# A minibinder against a Streptomyces DUF3515 family protein

The surface covered by this binder, on a DUF3515 family protein from Streptomyces, comprised an exposed strand, the sheet beside it, several loops and one side of a helix. The 80-residue minibinder met it with a strand, a helix and loops of its own. All structures and binding effects described here were computed, and none was measured.

Target sequence: MGGTADARPEPDPSGEEARHCRALHVALPDVVNGAKRRAGGRGSEFSASWGRPSVVLRCGVGRPLVAAEGHKSYDPYAPTVEIDDVEWLLEPQRDGSVRCTTSKRRAWVEVTVPKEYMGEAGGISLLTDLADAVKKTVPFGYI

Starting design: DPADRNYLYRVTARNPAGRAATVVLTRAEAEELRREMGPEGVEITRLDIPAPPEEEMPYRETYLDLLLAFLLGARRRRRR

The predicted pose of the binder on its target:
Amino acid sequence: MGGTADARPEPDPSGEEARHCRALHVALPDVVNGAKRRAGGRGSEFSASWGRPSVVLRCGVGRPLVAAEGHKSYDPYAPTVEIDDVEWLLEPQRDGSVRCTTSKRRAWVEVTVPKEYMGEAGGISLLTDLADAVKKTVPFGYI
Amino acid sequence: DPADRNYLYRVTARNPAGRAATVVLTRAEAEELRREMGPEGVEITRLDIPAPPEEEMPYRETYLDLLLAFLLGARRRRRR
């Protein structure tokens, strides 16, 4: 596949998290960072993408290992940013993209921002375009 | 306080569109952000959290670049 090269299987959340992720999918905007939402493929109720190269959202991805207390990769100092009342754990990737995962919400929503959108393109500022959808559908809380 | 360098700080700043970012930074990072945003451009609170050794905080330069791009917008594009 292209863009962020996400070869991982589609997320497969269950229970309450799946309900939040499905509601999020319906609430997601048609435009992020000025780019149109791409048509979804098979089984896309837990993922969405915008533009080319794509900003990719995946809901129900599971707790990042850097946020998993008790795991050897746990990092209580992993960088986070709160934008419009949505807190994101930021994980710069080796390829220059940034993986942003919600914190303190009842679903693990991951947004990967490709390197092409960094710098003058505003980088993680595009998360402001997703904040309302996340707040409306993924309540504050711990899972 | 001579121990201030050993703590992390919560910093809130706003981009030109008025959107706030709240982040946790080292003292050196908070001072750099304050320098870039001006003294009235940031709110800084010391946390009662020890700053870890630098080798335990990878990607900090990348993180600061992302943050500054968010906070400064077009102005950062014109600076080196």

At the start, the binder's second strand ran along the target's exposed strand, with T22 hydrogen-bonded backbone to backbone with target E82. Its third helix laid T62, Y63, L66 and F70 across a largely nonpolar patch that included target P79, I83, L90, P92 and V98. Each trial was made from the best design so far, initially the starting design, and compared with it.

Trial 1. The mutations A21Q and L66K were made together. A21, in the binder's second strand, had only grazed target V81 and E82, while L66, in the third helix, had rested on target V98. The variant was predicted to bind far more loosely than the starting design and was dropped. No reliable bound arrangement emerged, so its contacts could not be read. Burying a charged lysine against valine would be costly, and glutamine may have crowded the strand, but the two effects were not separated.

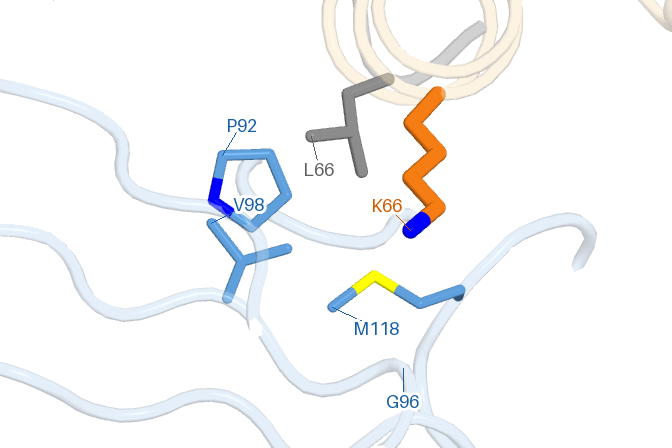
L66K near target P92, V98 and M118, with the variant laid onto the earlier design's pose; the old side chain is gray, the new one orange and the target's residues blue. Here and below, any dashes link polar atoms that lie close in one sampled model; the text goes by what most predictions agree on, which may be fewer bonds.

Trial 2. T22K and V23S altered the binder's second strand, where T22 had paired with the backbone of target E82 and V23 had lain against target V81. With both in place, predicted affinity was about preserved, and the starting design was retained. K22 formed a salt bridge with E82 and paired its backbone with target T80 instead, while S23 touched target P79. Binder R19 lost its contacts with target D84 and T128, and binder Y63 lost its hydrogen bond to T80 but reached target P92. The strand appeared to have shifted, exchanging one set of contacts for another of similar worth.

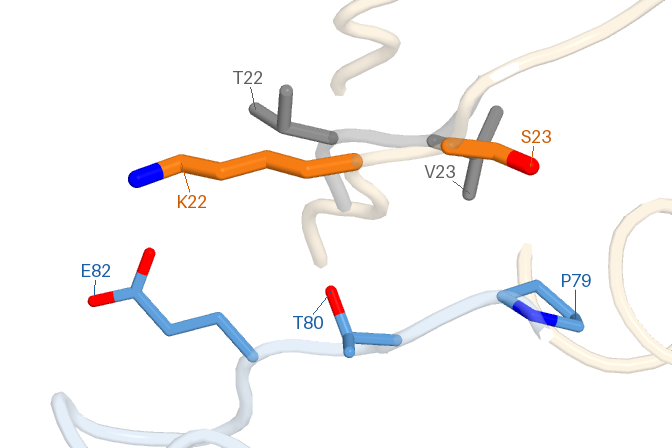
T22K and V23S beside target P79, T80 and E82, with the old binder laid onto the new pose.

Trial 3. Y59R replaced a tyrosine, in the loop before the binder's third helix, that had lain against target P92. The mutation was classed as affinity-reducing in the prediction and was not kept. R59 found no lasting contact with the target. An aromatic face fits well against a proline ring, and the flexible, charged arginine probably could not supply an equivalent surface.

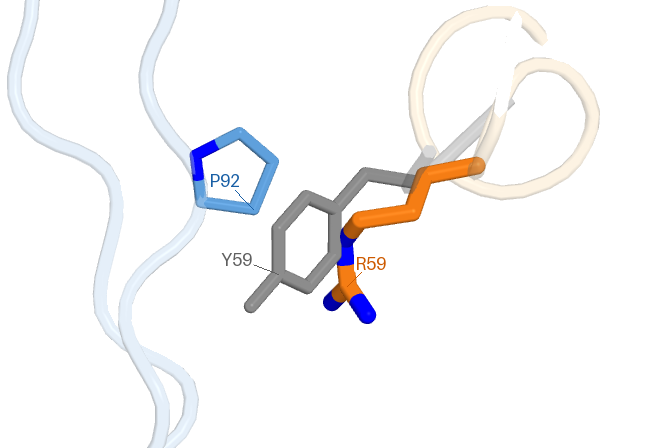
Y59R and target P92.

Trial 4. L67Y enlarged a residue of the third helix that had made no consistent contact with the target in the starting design. Binding was predicted to be on par with the best design so far, which remained unchanged. Y67 also failed to settle on the target, although binder Y63 gained a contact with target T80. The added ring evidently found little to engage.

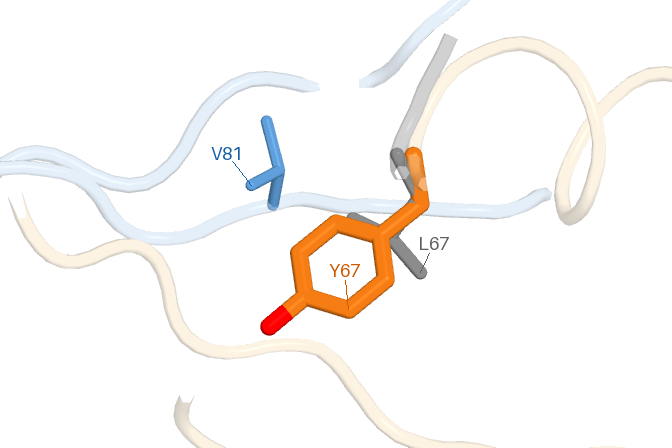
L67Y near target V81.

Trial 5. R60F and Y63S both fell in the third helix. R60 had brushed target Y77 and P79, whereas Y63 had covered target P79 and L90 and hydrogen-bonded to the backbone of T80. Predicted affinity fell steeply, and the pair was discarded. The variant could not be placed on the target with confidence. Serine is too small to replace an aromatic ring over nonpolar side chains, which was a plausible cause, though R60F may have contributed.

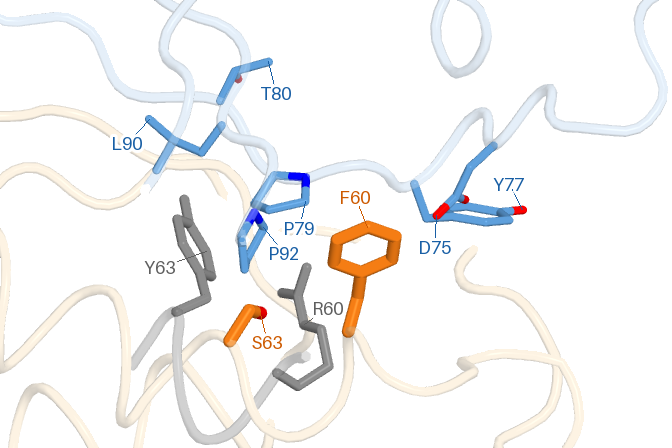
Y63S and R60F with target D75, Y77, P79, T80, L90 and P92.

Trial 6. R19H changed a residue of the second strand that had formed a salt bridge with target D84 and leaned on target T128. The prediction marked it as strongly affinity-enhancing, and the variant became the best design so far. H19 hydrogen-bonded to D84 and lay against both D84 and T128. Its neighbour A20 gained a backbone-to-backbone hydrogen bond with D84, binder F70 reached T128, and binder M57 touched target Y77. The compact imidazole probably let the strand sit closer and extend its pairing, which seemed worth more than an exposed salt bridge.

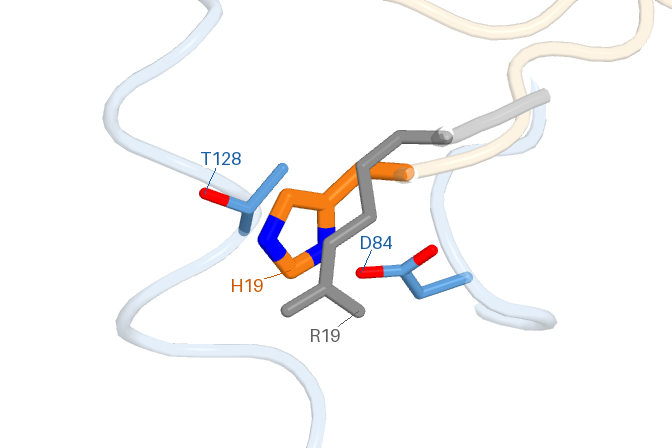
R19H beside target D84 and T128.

Trial 7. Y63F and L71F were introduced into the third helix. Y63 had covered target P79, T80 and L90 and hydrogen-bonded to the T80 backbone, while L71 had had no regular partner on the target. The variant was predicted to bind more tightly, and both mutations were carried forward with H19. F63 kept the same packing without the hydrogen bond, F71 made no stable contact, and binder V23 drew away from target V81. The tyrosine hydroxyl was therefore dispensable. A wholly nonpolar ring may have suited the patch better, or F71 may have helped indirectly, but neither mutation was tested alone.

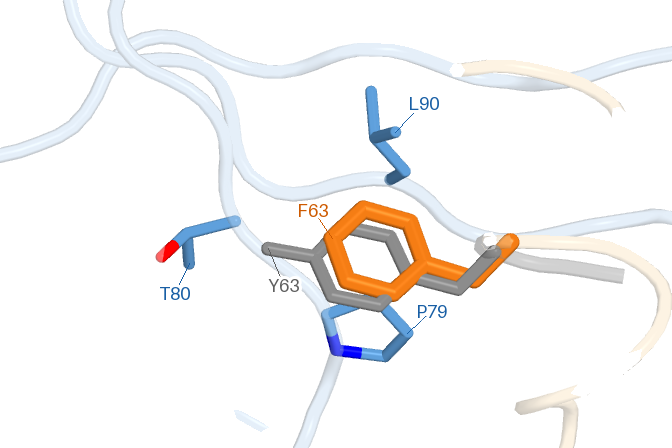
Y63F against target P79, T80 and L90.

Trial 8. H19Y was combined with E56Q. H19 had hydrogen-bonded to target D84 and touched T128, and E56, in a binder loop, had rested on target Y77. With these mutations, predicted affinity slipped, and neither was adopted. Y19 still lay against D84 and T128 but made no hydrogen bond, and the backbone of binder A20 lost a hydrogen bond to D84. Q56 only skimmed target D75 and Y77. The larger ring may have disturbed the polar geometry around D84, though the weakened loop contact could also have mattered.

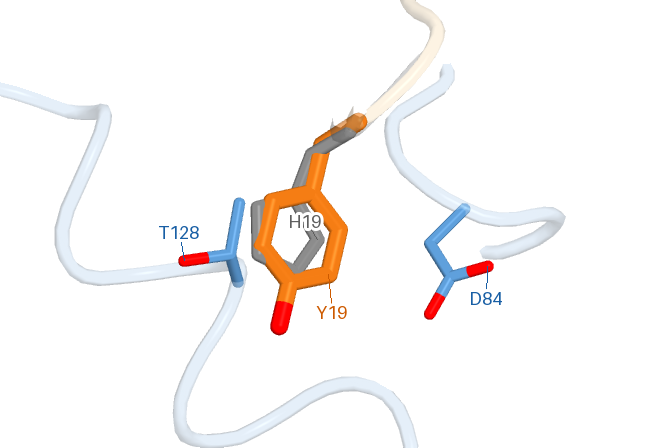
H19Y beside target D84 and T128.

Trial 9. E56L and A69E were made together. Binder E56 had rested on target Y77, and A69, in the third helix, had lightly touched target G119 and G122. The pair was computed to be affinity-neutral and was not kept. L56 maintained the contact with Y77, while E69 lay against G119 and hydrogen-bonded to its backbone. A new bond at the rim of an interface competes with water, which may explain why it brought no clear gain.

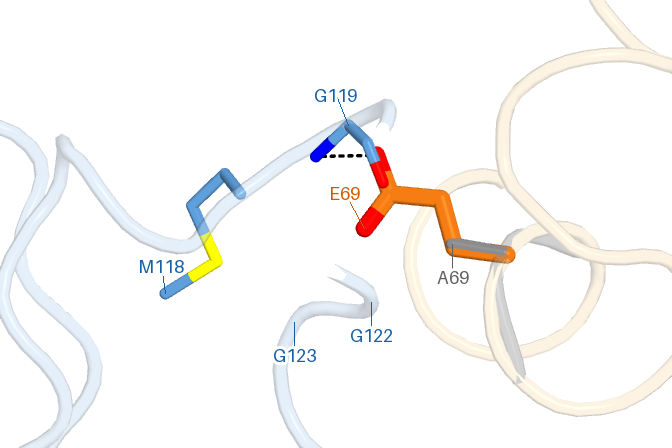
A69E near target M118, G119, G122 and G123.

Trial 10. F63S removed the ring that had spanned target P79, T80 and L90 from the binder's third helix. The variant was predicted to bind more loosely than the best design so far, so F63 stayed. S63 touched only P79. Because this mutation stood alone, it showed that the large side chain mattered, most likely by covering T80 and L90. It also supported the suspicion that Y63S had contributed to the loss in trial 5.

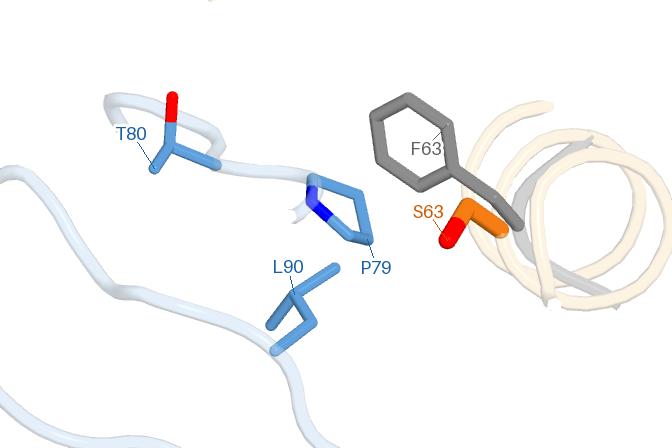
F63S with target P79, T80 and L90.

Trial 11. H19R restored the original arginine, and F70Y added a hydroxyl in the third helix. H19 had engaged target D84 and T128, and F70 had lain on target I83, S125 and T128. Predicted affinity dropped sharply, and the variant was set aside. R19 regained its salt bridge, but binder A20 lost its hydrogen bonding to D84. Y70 kept I83 and S125 and exchanged T128 for I124, while binder L8 and V23 recovered contacts with target Y77 and V81, respectively. Reversing the gain of trial 6 could have accounted for much of the loss, so the effect of F70Y remained uncertain.

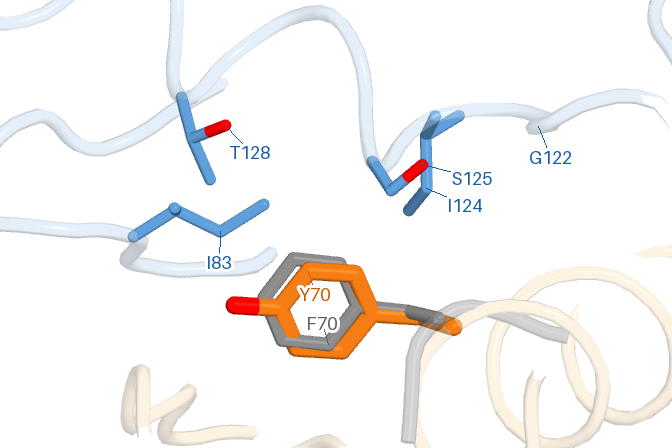
F70Y among target I83, G122, I124, S125 and T128.

Trial 12. A74P placed a proline in the loop after the third helix, where alanine had only just reached target E120. The prediction classed it as affinity-neutral, and the best design so far was retained. P74 touched E120 just as lightly. The position seemed too peripheral for a stiffer backbone to matter.

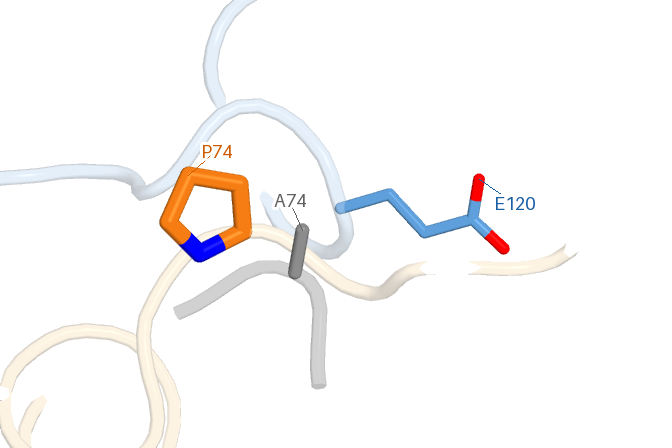
A74P near target E120.

Trial 13. E56L was made alone, replacing the loop glutamate that had rested on target Y77. Binding was expected to be about as tight as before, and the mutation was not adopted. L56 rested on the same ring. Glutamate's methylene groups and leucine's branched side chain apparently served this contact equally well, so the negative charge was not required.

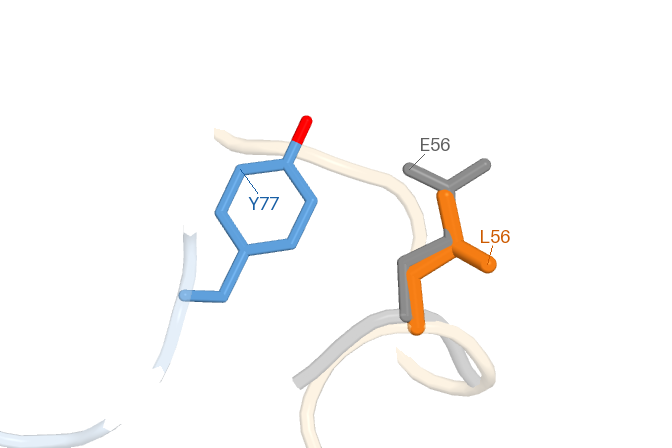
E56L against target Y77.

Trial 14. H19R was paired with R77Y in the binder's tail. H19 had hydrogen-bonded to target D84 and lain against D84 and T128, whereas binder R77 had made no persistent contact. Computed affinity fell a long way, and the variant was dropped. R19 touched T128 but formed no salt bridge, the A20 backbone lost a hydrogen bond to D84, and binder V23 returned to target V81. The new tail tyrosine did not engage the target. Together with trials 6 and 11, this pointed to the loss of histidine as the likely cause.

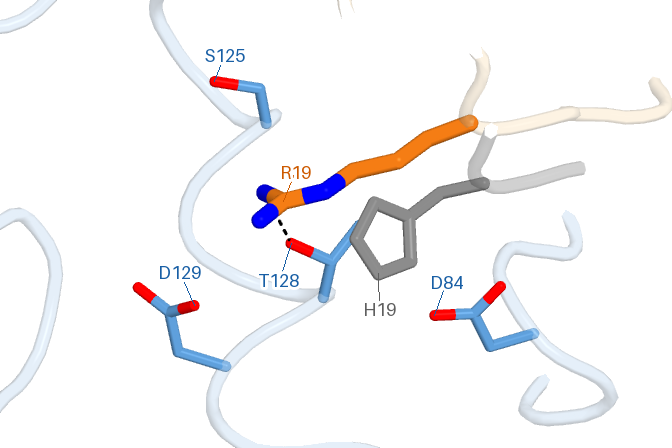
H19R with target D84, S125, T128 and D129.

Trial 15. A69E was made alone, at the helix position that had lightly touched target G119 and G122. It was affinity-neutral in the prediction and was not carried forward. E69 again lay against G119 and hydrogen-bonded to its backbone. Considered with trial 13, this suggested that trial 9 had combined two neutral mutations, with no gain masking a loss.

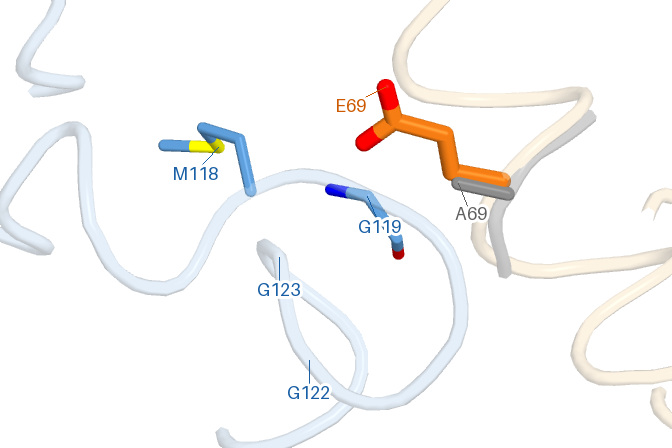
A69E beside the target stretch of M118, G119, G122 and G123.

Trial 16. M57A shortened a binder loop residue that by now only grazed target Y77, and L67I altered a helix residue that had come to rest on target V81. The variant was predicted to bind about as well as the best design so far and did not replace it. A57 lost touch with the target, while I67 kept V81. Binder L8 and the backbone of P50 picked up contacts with target Y77, and binder A21 met target I83. The conservative exchange at 67 and these small adjustments probably left the interface much as it was.

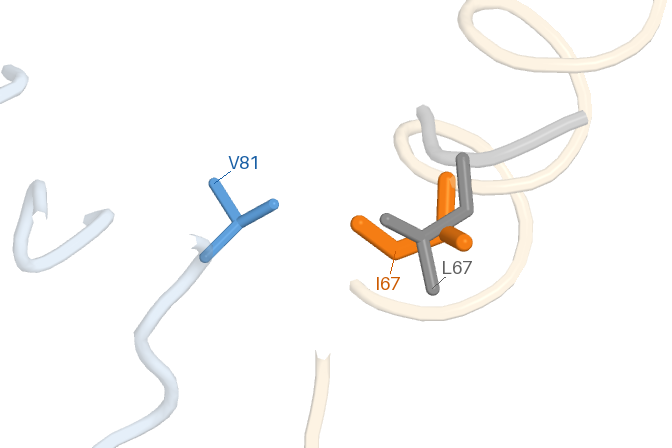
L67I against target V81.

The best design overall was that of trial 7, carrying R19H, Y63F and L71F. It was predicted to bind far better than the starting design, with a confidently modelled interface.

Final design: DPADRNYLYRVTARNPAGHAATVVLTRAEAEELRREMGPEGVEITRLDIPAPPEEEMPYRETFLDLLLAFFLGARRRRRR

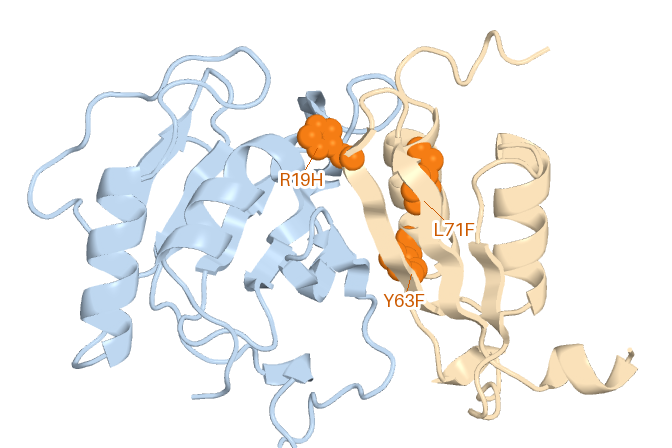
The final complex, with the target in pale blue, the binder in pale orange and the side chains that differ from the start as orange spheres.

For this target, the predictions favored a binder strand paired with the exposed target strand, through the backbones of A20 and T22 with target D84 and E82. At binder position 19 they favored histidine, which both hydrogen-bonded to D84 and lay against T128. Arginine fared much worse despite its complementary charge, and tyrosine, tried only with a second mutation, also appeared less suitable.

Beside that strand, the predictions favored nonpolar cover from the binder's helix and the loop before it: an aromatic ring at 63 over target P79, T80 and L90, and tyrosine at 59 against P92. The best design also kept L66 on target V98 and I124, L67 on V81, and F70 on I83, S125 and T128, although the needs of positions 66 and 70 were never isolated. Serine at 63 and arginine at 59 were the substitutions to avoid in this region, and lysine at 66 was suspect. At the rim, leucine at 56, glutamate at 69 and proline at 74 were tolerated but brought no predicted gain.